Side-chain replacements in an antibody Fv against an Xre family regulator

The target was the Xre family transcriptional regulator of the ICEBs1 mobile element from Brochothrix thermosphacta.

Target sequence: MQLSFGKKLKRLRQNKEISQKELGKILNTTQSSIGRYEKDQGVPDLDTLRLIADYFKVSIDSLIDRDTSKDNSNELRETIEESIKELEDEETLLFMKNGEIDEETTRLLKVAIKNGVKVVNELKKKD

Starting Fv, with each chain numbered sequentially: VH: QVQLVQSGAEVKKPGSSVKVSCKASGGTFTDYFIHWVRQAPGQGLEWIGRIEPDDGDTNYNQKFKGRATITADKSTSTAYMELSSLRSEDTAVYYCARAQFDRESNSIYWGQGTLVTVSS VL: QIQLTQSPSSLSASVGDRVTITCSASSSSYNFYWYQQKPGKAPKAWIYYVSTLASGVPSRFSGSGSGTDYTLTISSLQPEDFATYYCQQDYGLLYTFGGGTKVEIK

The predicted pose of the binder on its target:
């Protein structure tokens, strides 16, 4: 049985034996935001999702079940929509620049981001 | 400043249950984990389980699953461990321990222990 | 099932001796700790995260290790070091203690 994003986050935090308050400090957010994320009652923005993935050394794909079928993901869909708006900001360019990524990797990342945006845009058309 | 005070010693008959309390003071009760560990006479330490007091989430050593129940009361800052269907081999000192790890410090504090004697 | 094998189970040594206690885990540890326990007392955290001494622990104590193999070393044994030492592993929300090493002064 696959875990929701909130359950995955809770398991990762509990494995490190840190409180929601301490995780909030690590992720530069509040204890109550962590609590909402863990209950699937809110979704982190892309920056926070990136920090989660980096801190726990897991992929974003594994956190959001990218390869899973499209059933119990309404809260993740809202996260993806918010994340797409943020990807259109300069932070994507700063990430690529600060990482010193070669041109081929940059091209592949742009293709991946464009495909993700297309998926979210199709989903938003129904709303 | 951190203190864990446990309930007093108990003598129980086989087949009965015992509930040990652990009152925490110092710090914020919901900011840390409470573990229960026991030690039979002349033996080593054996982990029973843990609880996260904020939401009551628990994990147990498989050996005790089905017999041990760990709970917490946020309003009194008290954790509890209940062990049912007692046998003589459950005679042990039962400890609670507070684990809190943050960027500024690491702390593990132990209660004084509660002797539970199971005899007919 | 994670096993944590601690050796030796007991040892006798003279004041001033170098003492080494080992723990071997069946799987890599997420977190690893050492505890000291004196008779009739609760255990005390002694070494955090493999090698970080708890407050008040003398510098003659050290911890090392990685993966599955960990050691606690006392560089020059003192009479107050007479105690039982336990290793402890944290792996996937499960805690496991080693069987303990009783250190006795000759």
């Amino acid at each position: 049985m696959q875990l929701s994003f909130g359950k995955k986050l809770k398991r990762l935090r509990q494995n490190k034996e840190i409180s929601q308050k301490e995780l909030g400090k690590i992720l530069n957010t509040t204890q109550s935001s962590i609590g909402r994320y863990e209950k699937d009652q809110g979704v982190p923005d892309l920056d926070t999702l990136r920090l989660i993935a980096d801190y726990f050394k897991v992929s974003i794909d594994s956190l959001i079940d990218r390869d899973t079928s499209k059933d119990n993901s309404n809260e993740l869909r809202e996260t993806i929509e918010e994340s797409i708006k943020e990807l259109e900001d300069e932070e994507t360019l700063l990430f690529m620049k600060n990482g010193e990524i070669d041109e081929e990797t940059t091209r592949l990342l742009k293709v991946a981001i464009k495909n993700g945006v297309k998926v979210v845009n199709e989903l938003k058309k129904k709303d | 400043q951190v203190q864990l005070v446990q309930s007093g010693a108990e003598v129980k008959k086989p087949g009965s249950s015992v509930k040990v309390s652990c009152k925490a003071s110092g710090g914020t009760f919901t900011d840390y984990f409470i573990h229960w560990v026991r030690q039979a006479p002349g033996q080593g330490l054996e982990w029973i389980g843990r609880i996260e007091p904020d939401d009551g989430d628990t994990n147990y050593n498989q050996k005790f699953k089905g017999r041990a129940t760990i709970t917490a009361d946020k309003s009194t800052s008290t954790a509890y461990m209940e062990l049912s269907s007692l046998r003589s081999e459950d005679t042990a000192v039962y400890y609670c321990a507070r684990a809190q790890f943050d960027r500024e410090s690491n702390s593990i504090y132990w209660g004084q222990g509660t002797l539970v004697t199971v005899s007919s | 099932q994670i096993q944590l094998t601690q050796s030796p189970s007991s040892l006798s040594a003279s004041v001033g001796d170098r003492v080494t206690i080992t723990c071997s885990a069946s799987s890599s540890s997420y977190n690893f700790y050492w505890y000291q326990q004196k008779p009739g007392k609760a255990p005390k955290a002694w070494i955090y995260y493999v090698s970080t001494l708890a407050s008040g622990v003398p510098s003659r104590f050290s911890g090392s290790g990685s993966g599955t193999d960990y050691t606690l070393t006392i560089s020059s044994l003192q009479p107050e070091d007479f105690a039982t030492y336990y290793c402890q592993q944290d792996y996937g929300l499960l805690y496991t203690f080693g069987g303990g090493t009783k250190v006795e002064i000759k």

All structures and binding effects described here were predicted by computer, and none was measured at the bench.

The first mutant was heavy E52D + F101N. In the starting design, heavy Glu52 in CDR-H2 formed a salt bridge with target Arg13 and a hydrogen bond to target Gln14, while heavy Phe101 in CDR-H3 lay against target Glu17. The mutant underperformed the start in silico, leaving the start as the current lead. It could not be placed reliably on the target. A shorter acid may have reached its partners poorly, or the ring may have been missed, but the two effects could not be separated.

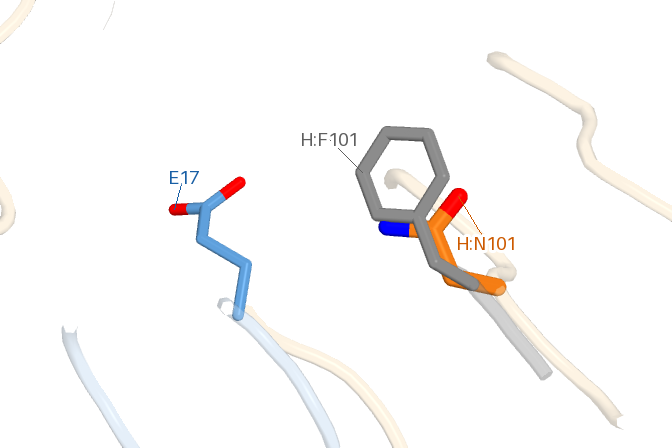
Heavy F101N beside target Glu17, overlaid on the earlier pose, with the old side chain gray, the new one orange and the target blue. Each close-up shows one of several predicted models, with close polar atoms joined by dashes; the text goes by what most predictions agree on, which may be fewer bonds.

Heavy F33R + E52F changed the same glutamate together with Phe33 in CDR-H1, whose ring rested on target Gln14 and Glu17. This pair also underperformed the current lead and was dropped. No dependable binding geometry emerged. Phenylalanine cannot make a salt bridge, and the new arginine brought positive charge toward target Arg13, so either replacement could have been responsible.

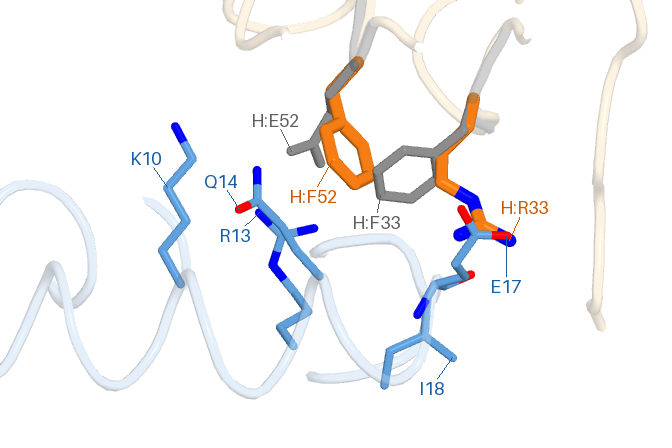
Heavy F33R + E52F on the earlier pose, with target Lys10, Arg13, Gln14, Glu17 and Ile18.

In heavy A99M + F101Y, both original CDR-H3 residues met target Glu17, Ala99 only glancingly and Phe101 more fully. The current lead outperformed this mutant in silico and was retained. The mutant's position on the target was uncertain. Both replacements added bulk, which may have crowded the space around target Glu17.

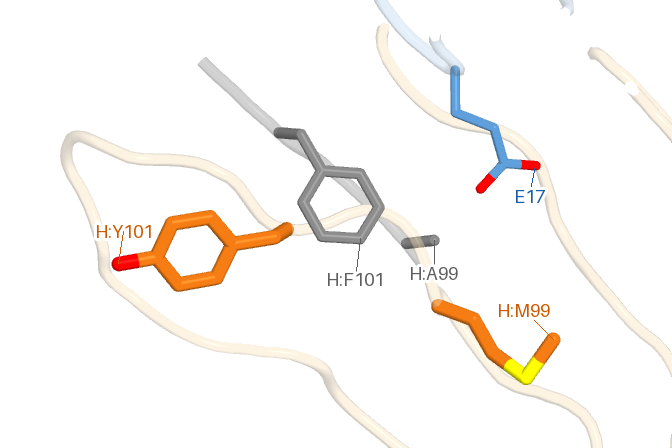
Heavy A99M + F101Y on the earlier pose, next to target Glu17.

Heavy F33R + D102S altered the ring over target Gln14 and Glu17 along with a CDR-H3 aspartate that pressed against target Glu22, another acid. The combination underperformed and was set aside. It yielded no trustworthy pose. Serine should have eased the charge repulsion, so suspicion fell on heavy Arg33, although neither replacement was tested alone.

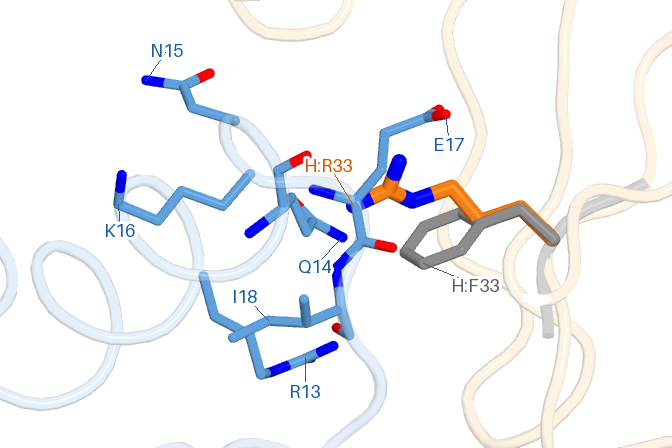
Heavy F33R on the earlier pose, with target residues Arg13 through Ile18.

Heavy D54Q replaced a CDR-H2 aspartate that only grazed target Gln20. It outperformed the starting design in silico and became the current lead. Heavy Gln54 merely brushed target Gln20 and Gln31, but nearby heavy Asp57 gained a salt bridge with target Lys10. The benefit may therefore have been indirect, with the loss of a charge letting this very acidic loop settle differently.

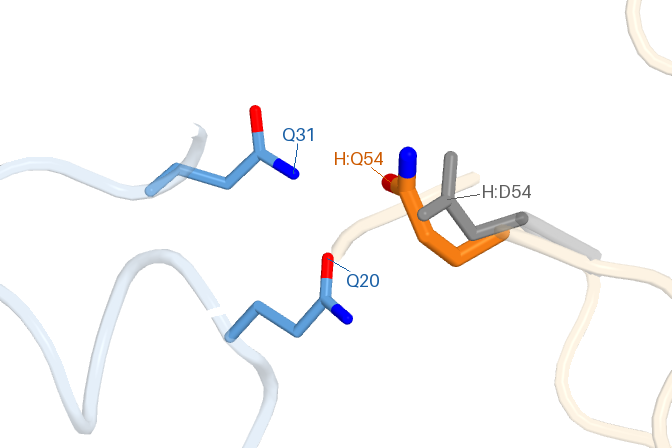
Heavy D54Q near target Gln20 and Gln31, with the old binder superimposed on the new pose.

Heavy D102T next exchanged the aspartate facing target Glu22 for a small neutral residue. The mutant outperformed the current lead, and the replacement was carried forward with D54Q. Heavy Thr102 still lay against target Glu22, and the pose shifted so that light Asp90 no longer sat close to target Glu17. Relief of repulsion between acids, with packing preserved, was the likely explanation.

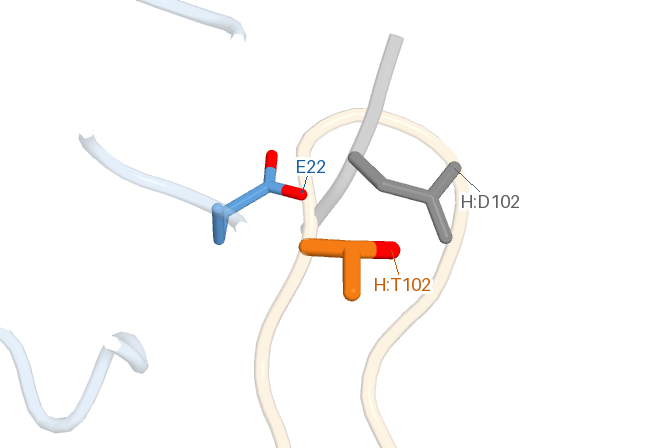
Heavy D102T beside target Glu22.

Light L94E put an acid at a CDR-L3 position where leucine had no consistent contact with the target. In silico it performed about level with the current lead and was not kept. Although the pose moved, light Glu94 found no stable partner either, suggesting that this side chain mattered little to the interface.

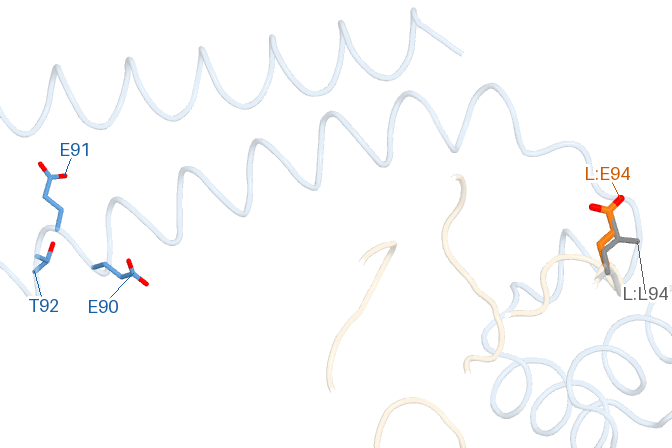
Light L94E with target Glu90, Glu91 and Thr92.

Heavy Q54D + light Y91D restored aspartate where glutamine had skimmed target Gln20 and Gln31, and replaced a CDR-L3 tyrosine that had no lasting target contact. This mutant underperformed, so the current lead stood. Heavy Asp54 kept the same faint contacts, and light Asp91 made a backbone hydrogen bond to target Asn15. In the shifted pose, however, heavy His35 lost its hydrogen bond to target Glu17, light Leu93 no longer packed against target Asn15, and light Asp90 again approached target Glu17. These changes probably outweighed the new bond. The reversal undid an earlier gain, but the share due to light Asp91 was unclear.

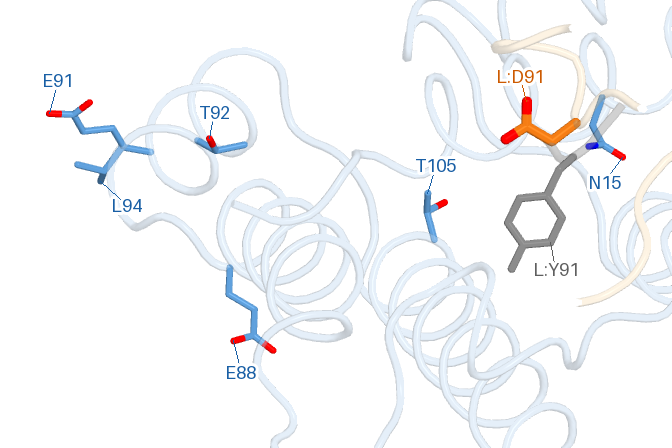
Light Y91D with target Asn15, Glu88, Glu91, Thr92, Leu94 and Thr105.

Heavy T102K placed a positive charge where threonine had rested on target Glu22. Lysine underperformed threonine in silico, and the current lead was unchanged. It touched the same glutamate without forming a salt bridge. The contacts did not explain the loss, but since both aspartate and lysine trailed threonine, the position seemed to suit a compact, uncharged residue.

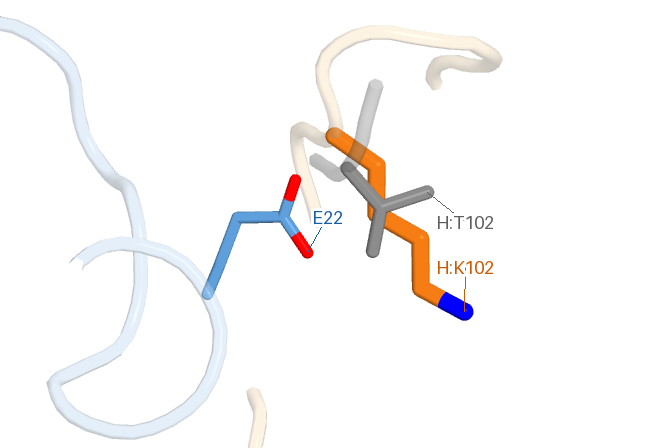
Heavy T102K next to target Glu22.

Heavy F33K changed only the ring that, in the current lead, covered target Gln14, Glu17 and Ile18. The mutant underperformed by a wide margin and was discarded. No convincing complex could be modelled. A flexible, charged chain was probably a poor substitute for a flat nonpolar surface, a reading consistent with both earlier mutants carrying arginine here.

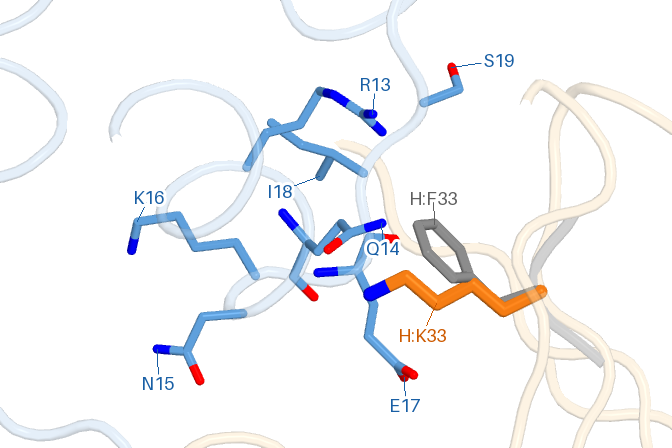
Heavy F33K on the earlier pose, with target residues Arg13 through Ser19.

Heavy Q100Y + light G92D replaced a CDR-H3 glutamine with no regular target partner and a CDR-L3 glycine that just reached target Asn15. Together they outperformed the current lead in silico, and both were carried forward. Light Asp92 formed a salt bridge with target Arg11, whereas heavy Tyr100 made no persistent contact. Elsewhere, heavy Asp31 came to rest on target Ser19, and light Leu93 gained a backbone hydrogen bond to target Asn15. The new charge pair offered a plausible reason, but tyrosine might also have shaped its loop, so the credit belonged to the combination.

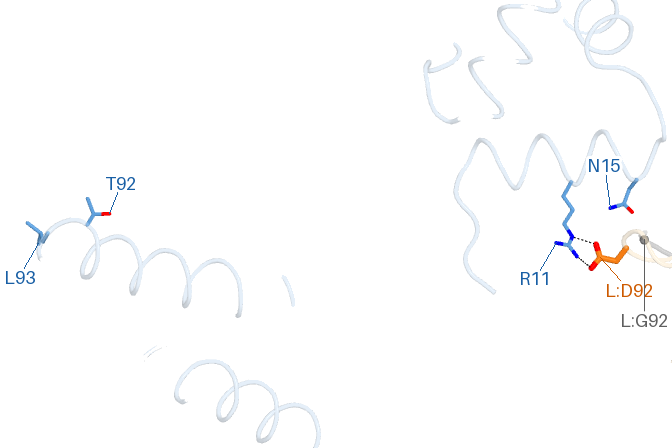
Light G92D with the target's Arg11, Asn15, Thr92 and Leu93.

Light L93D introduced another acid next door, replacing the leucine that nestled against target Arg11, Gln14 and Asn15 and made the backbone bond to Asn15. It underperformed the current lead severely and was rejected. Light Asp93 retained only a marginal contact with target Asn15. The short, charged side chain apparently could not cover the helix surface as leucine had, even with a target arginine nearby.

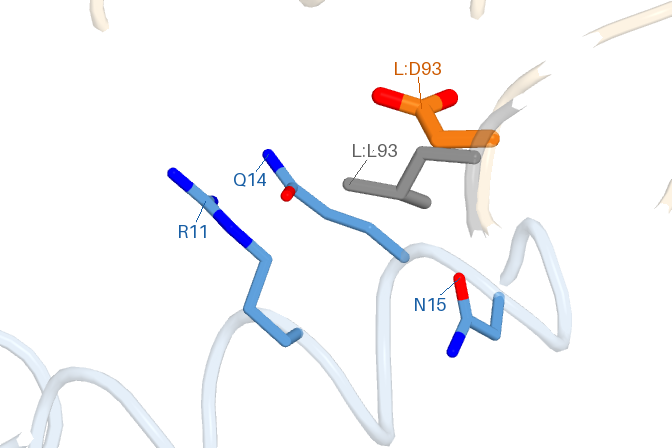
Light L93D with target Arg11, Gln14 and Asn15.

Light L93E put a longer acid in place of that same leucine on target Arg11, Gln14 and Asn15. The current lead outperformed it in silico and stayed, though the gap was smaller than with aspartate. Light Glu93 kept the packing against target Arg11 and the backbone bond to Asn15, but lost the packing against Gln14 and Asn15. Its extra methylene group probably recovered part of what leucine supplied.

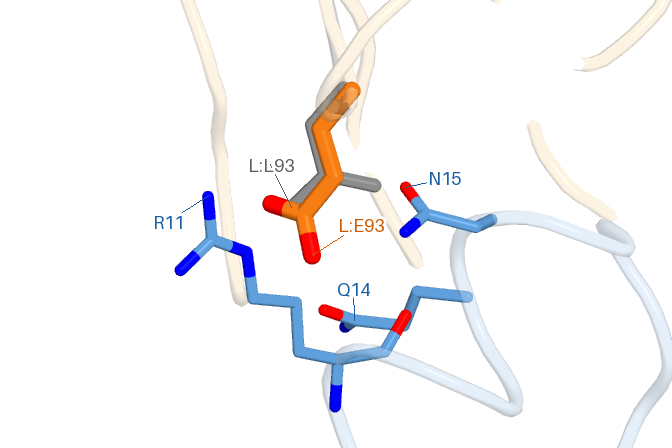
Light L93E with target Arg11, Gln14 and Asn15.

Heavy E52Q removed the charge, while keeping the size, of the glutamate paired with target Arg13 and hydrogen-bonded to target Gln14. The mutant underperformed the current lead and was not adopted. Heavy Gln52 offered only a hydrogen bond to target Arg13. Elsewhere, heavy Arg50 gained a salt bridge with target Glu17 and a hydrogen bond to the backbone of target Gln14, and heavy Gln54 hydrogen-bonded to target Gln20. These additions seemingly did not make up for the glutamate's original interactions.

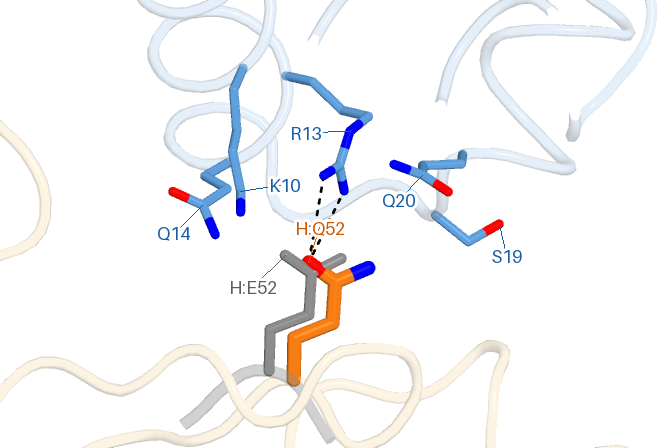
Heavy E52Q with target Lys10, Arg13, Gln14, Ser19 and Gln20.

The best design of the series carried heavy D54Q + Q100Y + D102T and light G92D. It far outperformed the start in silico, and its interface was predicted with moderate confidence.

Its sequence was: VH: QVQLVQSGAEVKKPGSSVKVSCKASGGTFTDYFIHWVRQAPGQGLEWIGRIEPQDGDTNYNQKFKGRATITADKSTSTAYMELSSLRSEDTAVYYCARAYFTRESNSIYWGQGTLVTVSS VL: QIQLTQSPSSLSASVGDRVTITCSASSSSYNFYWYQQKPGKAPKAWIYYVSTLASGVPSRFSGSGSGTDYTLTISSLQPEDFATYYCQQDYDLLYTFGGGTKVEIK

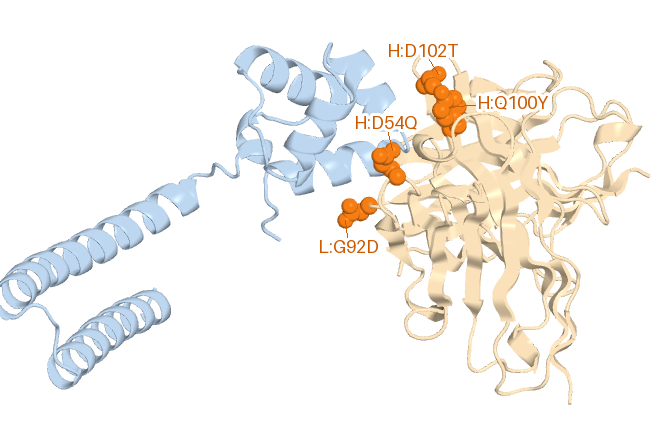
The whole final complex, with the target pale blue, the binder pale orange and side chains differing from the start as orange spheres.

Overall, the predictions favored a binder that combined nonpolar packing with well-placed acids along the target's surface from Lys10 to Ile26. Packing called for an aromatic ring at heavy 33 and leucine at light 93, where charged replacements caused the largest computed losses. The target's basic residues were met by acids: heavy Glu52 at Arg13, heavy Asp55 at Lys10 and light Asp92 at Arg11, of which only Glu52 was tested alone. Heavy His35, heavy Phe101 and light Tyr95 held target Glu17 through hydrogen bonds and packing, although their individual worth was not isolated. Neutral polar residues were preferred at heavy 54 and 102. The models thus argued against putting charge at heavy 33 or light 93, neutralizing heavy Glu52, or facing target Glu22 with either aspartate or lysine at heavy 102.